The starting design is a nanobody that lies against a largely helical face of its target, a polymerase beta nucleotidyltransferase domain-containing protein.

Target: MELEKLPKSIQDELNIAKEIILTAGAKEIYIFGSIARGDYSDNSDIDLAIIGLEKSKFFHVYGELLEKLRHDIDVIGLDYDNEFSTELKKSGTLIRVA

Starting nanobody: QVQLQESGGGLVQAGGSLKLSCTASGLTGVIIHLGWFRQIARKKREFVASIFNDLGEGNYLDSVKGRFIISRDDAKNTLYLQMNSLKPEDTAVYYCAAYVKRRNDDISIPKWYWGQGTQVTVSS

Predicted starting complex, target first:
Amino acid sequence: MELEKLPKSIQDELNIAKEIILTAGAKEIYIFGSIARGDYSDNSDIDLAIIGLEKSKFFHVYGELLEKLRHDIDVIGLDYDNEFSTELKKSGTLIRVA
Amino acid sequence: QVQLQESGGGLVQAGGSLKLSCTASGLTGVIIHLGWFRQIARKKREFVASIFNDLGEGNYLDSVKGRFIISRDDAKNTLYLQMNSLKPEDTAVYYCAAYVKRRNDDISIPKWYWGQGTQVTVSS
């Protein structure tokens, strides 16, 4: 997946999301779902997986994403559930963006 | 199918109190995190309070700290928000949100679920 080939609107939203999430202390950010599979439109949901964000900050970060972004956002804590993270890495639908 | 149902909203005078409830039904998994968001007119939703299944302590938007108390009853799959010392600025639609790990999916992807909201109106 070449991130620079995504629609400009999605790229701009990803840049905003990266700044919010990294400022809150997260270590890694990935996209998954339809965008990561290349099955997207300009209005596609943005599905994000985060590593290294403290659980106490998770809802705050999600709230800020909902406030600042125009796309529908879904966010998961990838290191909160080791079984899920192992399965998602095996499926190969996870693309690092930070 | 997971459904969240809020109740307890209404009209109250400034300085008053309300207690919101949110009951989850149709669960096919484990609720990991619960929280409240609100939407003030002409604004996007903002975080209000959250509580984690394994920590027990609430986290709050700075402007509601000391006035709002989040709690949960896991046996009833119910989330509460006690709102004290209400101000007109607290007027909003309040939404319950849940981050749920589903057991029966091919991939155990956690998902966010939202209630339909309950109106809280604080008059001066």

Numbering runs sequentially along each chain, without an antibody scheme. Every structure here, and every gain, loss or lack of change, is computed rather than measured.

The binder's H33, F37, F47, S50 and W112 gather around target F59. From CDR3, Y99 and W112 hydrogen-bond to the target backbone, while CDR2 meets target K55 and S56. Each mutant is made from the running best and compared with it.

## Positions 52 and 99

What does F52Y/Y99K do, given that F52 rests on target K55, while Y99 touches target F58 and I76 and bonds to the G77 backbone?

It is predicted to be harmful, and no reliable pose emerges. Losing the ring and hydroxyl of Y99 is a plausible cause, though the mutations are not separated.

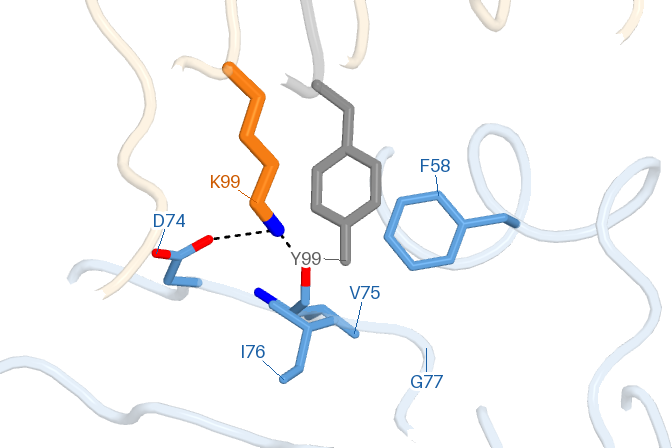
Y99K, with the old side chain gray, the new one orange, and target F58, I76 and G77 blue. Here and below, any dashes link polar atoms that lie close in one sampled model; a bond that most other predictions lack is treated as absent in the text.

## Positions 50 and 52

In CDR2, S50 touches target F59 and F52 touches target K55. How does S50L/F52L fare?

Predicted binding is reduced. The mutant's placement is uncertain, but leucine may be too bulky for the space serine occupies beside F59.

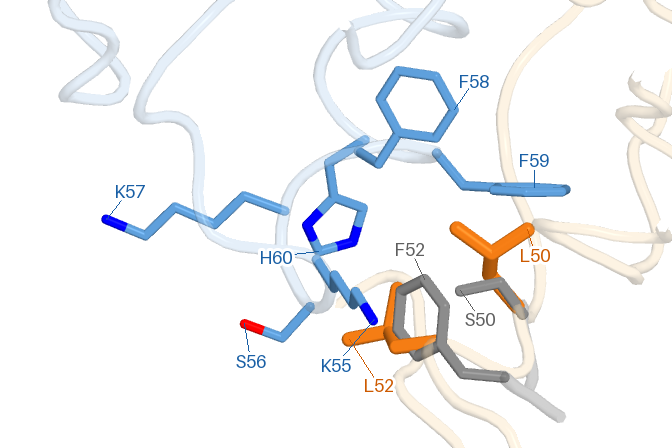
S50L/F52L laid onto the earlier pose, with target K55, S56 and F59.

## Positions 35 and 54

G35 in CDR1 grazes target F59, and D54 in CDR2 forms a salt bridge with target K55. What follows from G35F/D54W?

The calculation disfavors it and gives no dependable pose. Crowding near F59 or removal of the charge pair could be responsible.

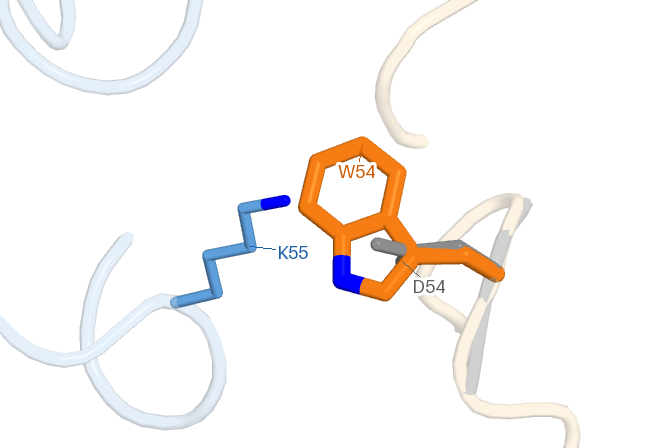
D54W laid onto the earlier pose, beside target K55.

## Positions 34 and 52

What about L34I/F52N, where L34 in CDR1 only brushes target F59 and F52 leans on target K55?

Predicted binding is essentially unchanged, and the starting design remains the running best. I34 still brushes F59, and N52 hardly reaches target S56. Binder H33 gains contact with K55 and a hydrogen bond to target Y80, which binder Y99 now also touches. The ring at 52 seems dispensable here, perhaps because these contacts compensate.

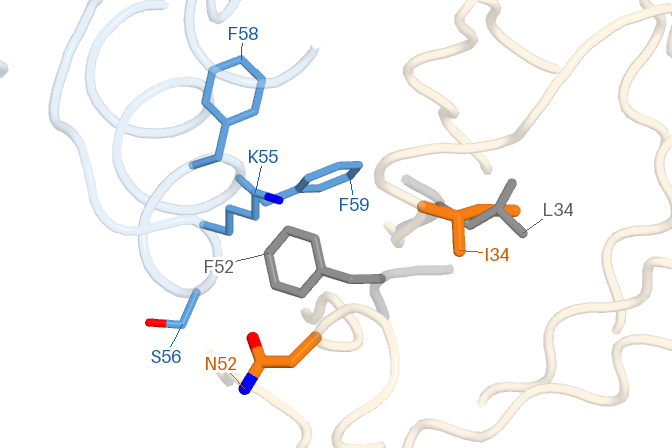
L34I/F52N with target K55, S56 and F59.

## Positions 54, 99 and 101

D54 and K101 form salt bridges with target K55 and D81, respectively, and Y99 lies against target F58 and I76. What comes of D54T/Y99R/K101H?

The result is a predicted loss, without a trustworthy pose. Both charge pairs and an aromatic ring go at once, and any of them might matter.

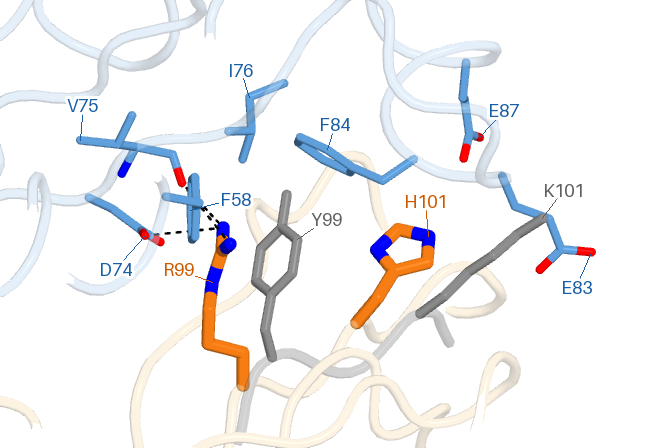
Y99R/K101H with target F58, I76 and F84.

## Positions 54 and 99

How does D54G/Y99D compare, when D54 pairs with target K55 and Y99 bonds to the backbone of target G77?

It is predicted to diminish binding. The geometry is unresolved, but aspartate is probably too short to replace tyrosine and costly to bury beside nonpolar side chains.

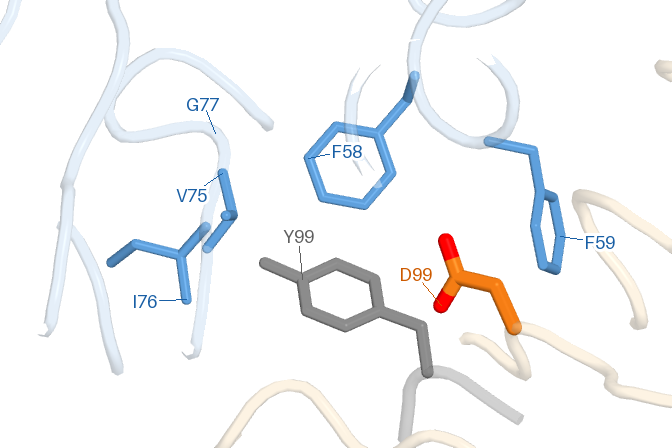
Y99D with target F58, I76 and G77.

## Positions 52 and 109

F52 sits against target K55, and I109 in CDR3 against target F84. What is the effect of F52Y/I109E?

It brings a large predicted gain and becomes the running best. Both new residues keep those partners. Binder I32 now touches target Y80, while binder H33 hydrogen-bonds to Y80 and reaches K55.

The contacts do not readily explain the gain: E109 lies near the like-charged target D74, and the same H33 contacts appeared with L34I/F52N to no benefit. Neither mutation can be credited alone.

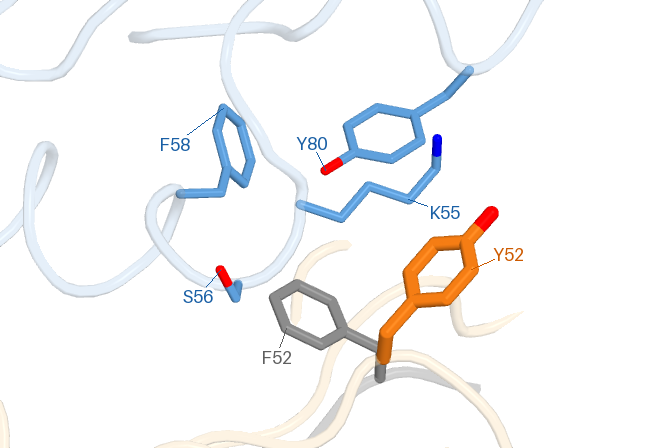
F52Y with target K55, F58 and Y80.

## Positions 35 and 112

G35 skims target F59, while W112 nestles among target F58, F59, Y62 and V75 and bonds to the V75 backbone. What happens with G35F/W112K?

Predicted binding is sharply reduced, and the mutant cannot be placed reliably. Lysine probably cannot reproduce the broad contact of tryptophan, and phenylalanine may not fit where glycine was.

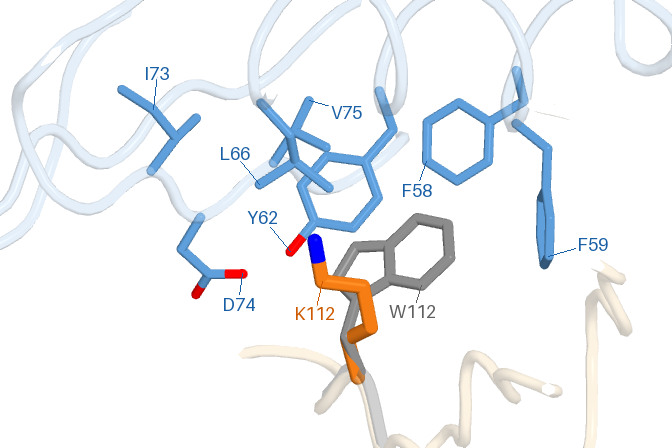
W112K laid onto the earlier pose, with target F59, Y62 and V75.

## Positions 35, 52 and 99

What does G35R/Y52W/Y99W do, with G35 just reaching target F59, Y52 on target K55, and Y99 against target F58, I76 and Y80?

It is strongly disfavored by the calculation, with no convincing pose. Every replacement is larger than the residue before it, so overcrowding is a reasonable guess.

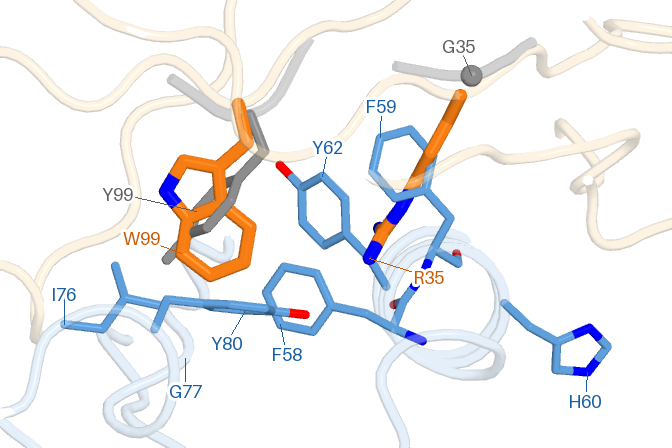
G35R/Y99W laid onto the earlier pose, with target F58, F59 and I76.

## Positions 97 and 109

A97 in CDR3 lightly touches target F59, and E109 rests on target F84 near D74. How does A97L/E109S turn out?

It is predicted to be very harmful. L97 meets target F59 and Y62, and S109 keeps F84 while shedding the like-charge pairing. These apparently useful changes leave the loss unexplained, although leucine might strain the fit around F59.

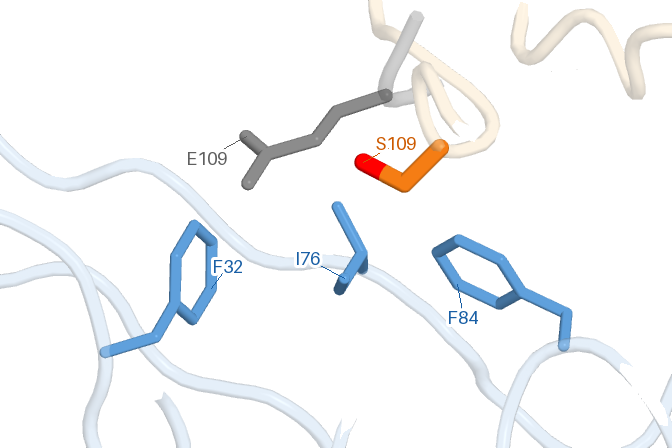
E109S with target F32, I76 and F84.

## Positions 34, 52 and 99

L34 grazes target F59, Y52 contacts target K55, and Y99 bonds to the target backbone at G77. What about L34F/Y52E/Y99F?

A large predicted loss follows, with the pose in doubt. Phenylalanine keeps the ring at 99 but lacks the hydroxyl, which may matter for that bond. Either accompanying mutation could also be responsible.

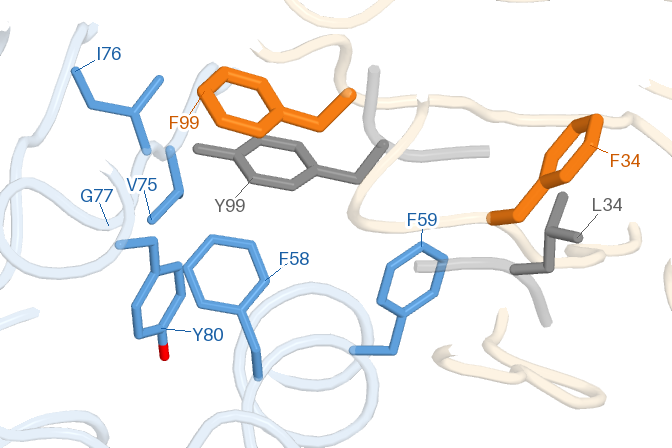
L34F/Y99F with target F59, G77 and Y80.

## Positions 52, 99 and 107

How does Y52Q/Y99W/I107A fare, where Y52 meets target K55, Y99 meets target F58, I76 and Y80, and I107 brushes target F84?

It is predicted to diminish binding greatly. No firm pose is available, but tryptophan may be the wrong shape to combine tyrosine's packing with its backbone bond.

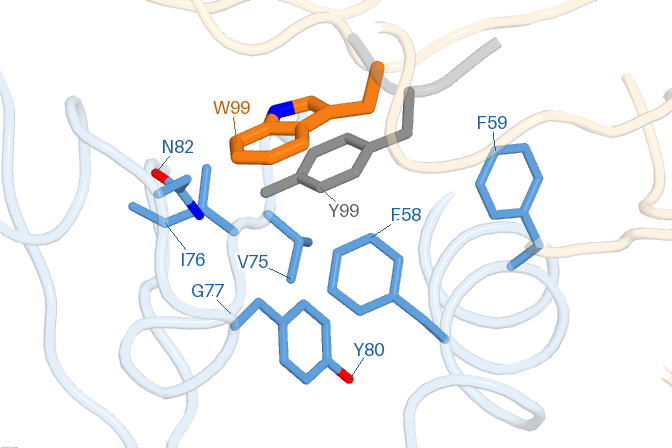
Y99W with target F58, I76, G77 and Y80.

## Positions 35 and 97

G35 and A97 both make only glancing contact with target F59. What comes of G35V/A97F?

The calculation heavily disfavors it and leaves its placement unclear. These small residues may provide the room that F59 needs, so light contact need not mean a cavity to fill.

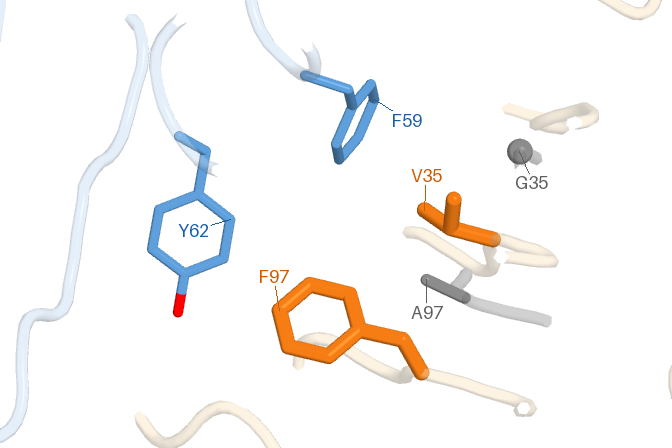
G35V/A97F with target F59 and Y62.

## Positions 33 and 99

H33 and Y99 both touch target F58 and Y80, and they hydrogen-bond to Y80 and the G77 backbone, respectively. What is the effect of H33Q/Y99M?

Predicted binding is much reduced, with no settled pose. Flexible chains probably substitute poorly for rings that supply both flat packing surfaces and well-aimed hydrogen bonds.

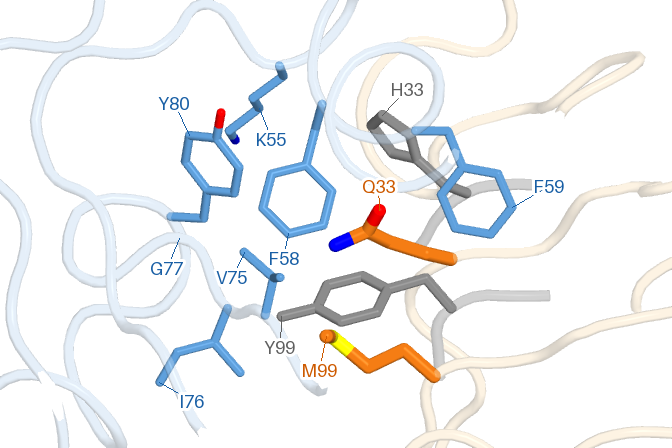
H33Q/Y99M with target F58, G77 and Y80.

## Positions 35, 101 and 112

G35 skims target F59, K101 pairs with target D81, and W112 lies against target F58, F59 and Y62 while bonding to the V75 backbone. What does G35Q/K101W/W112F do?

It is predicted to be very harmful, and the binder shifts. Q35 touches target F59 and Y62, W101 meets target E83, F84 and E87, and F112 meets target Y62 and D74. The salt bridge, the V75 bond and binder H33's bond to target Y80 disappear, suggesting that the new packing cannot make up for them.

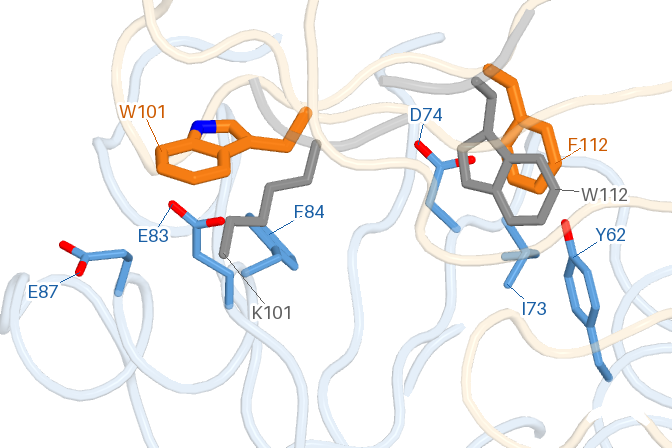
K101W/W112F with target Y62, D74 and F84, the old binder laid onto the new pose.

## Positions 111 and 112

K111 has no lasting target contact, while W112 lies against target F58, F59 and Y62 and bonds to the V75 backbone. What happens with K111Q/W112N?

Predicted binding is improved, making this the running best. N112 keeps Y62 and the V75 bond and adds a hydrogen bond to target D74, while Q111 finds no steady partner. Binder N59 bonds to the target S56 backbone, and binder A97 settles against F59. Hydrogen bonding may matter more than bulk at 112, although K111Q could contribute.

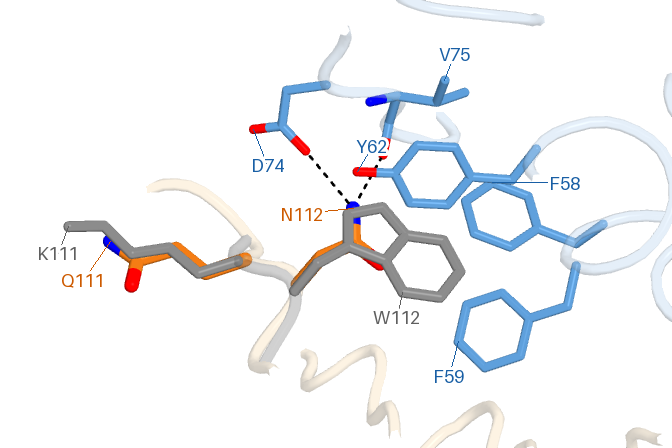
K111Q/W112N with target Y62, D74 and V75.

## Positions 32, 57 and 101

In the running best, I32 and E57 lack steady target contacts, while K101 touches target D81 and bonds to the Y80 backbone. How does I32L/E57S/K101R compare?

It is predicted to boost binding and is carried forward. L32 and R101 both rest on Y80, R101 also reaches target N82, and S57 has no regular partner. Binder I107 and Q111 take over from E109 and P110 against target F84. Better coverage of Y80 may help, as may removing a negative charge, but no mutation is isolated.

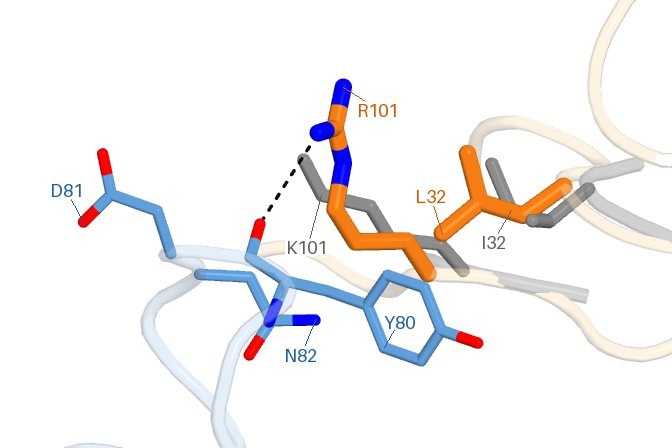
I32L/K101R with target Y80, D81 and N82.

## Positions 52 and 112

Y52 leans on target K55, and N112 hydrogen-bonds to target D74 and the V75 backbone. What follows from Y52I/N112V?

This is a predicted loss, so the running best stands. I52 touches target K55 and S56, and V112 touches target F59 and Y62. Valine's side chain cannot hydrogen-bond, a likely cost. Binder E109 also approaches the like-charged target D47 and D74, and binder I107 leaves target F84 and L88.

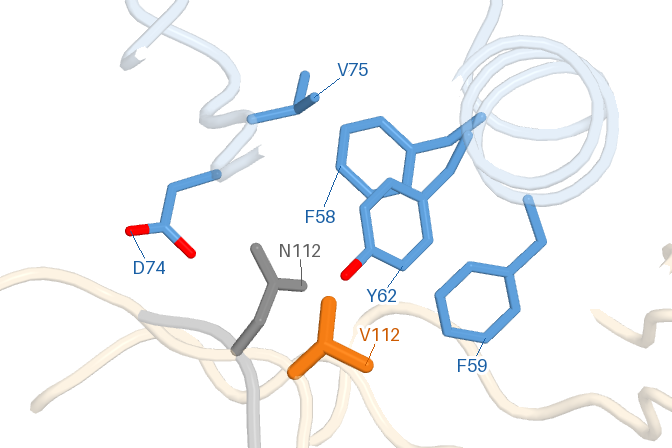
N112V with target F59, Y62, D74 and V75.

## What the target wants

The overall best carries I32L/F52Y/E57S/K101R/I109E/K111Q/W112N. It shows a large predicted gain over the start, with a confidently modelled interface.

Final nanobody: QVQLQESGGGLVQAGGSLKLSCTASGLTGVILHLGWFRQIARKKREFVASIYNDLGSGNYLDSVKGRFIISRDDAKNTLYLQMNSLKPEDTAVYYCAAYVRRRNDDISEPQNYWGQGTQVTVSS

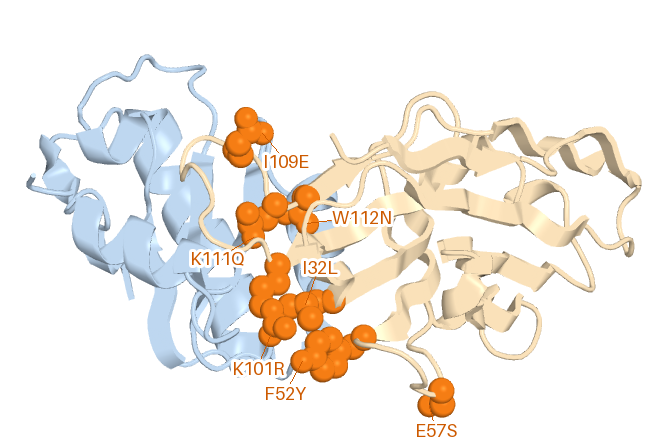
The final complex, with the target pale blue, the binder pale orange and side chains that differ from the start as orange spheres.

The predictions favor a binder that surrounds target F59 with rings at H33, F37, F47 and Y99 and keeps small residues at 35, 50 and 97. Every mutant that enlarges those small residues or replaces Y99 is disfavored, though each also carries other mutations.

Hydrogen bonds appear to secure this packing: binder H33 to target Y80, Y99 to the target G77 backbone, and position 112 to the target V75 backbone. Asparagine at 112 also bonds to target D74, whereas mutants with phenylalanine, valine or lysine there are predicted losses.

Around the edge, the favored design places Y52 on target K55, L32 and R101 on target Y80, I107 on target F84 and L88, and W114 on target Y62 and L66. The predictions favor exploring these outer CDR contacts while avoiding extra bulk beside target F59 and preserving the bonds to the target backbone.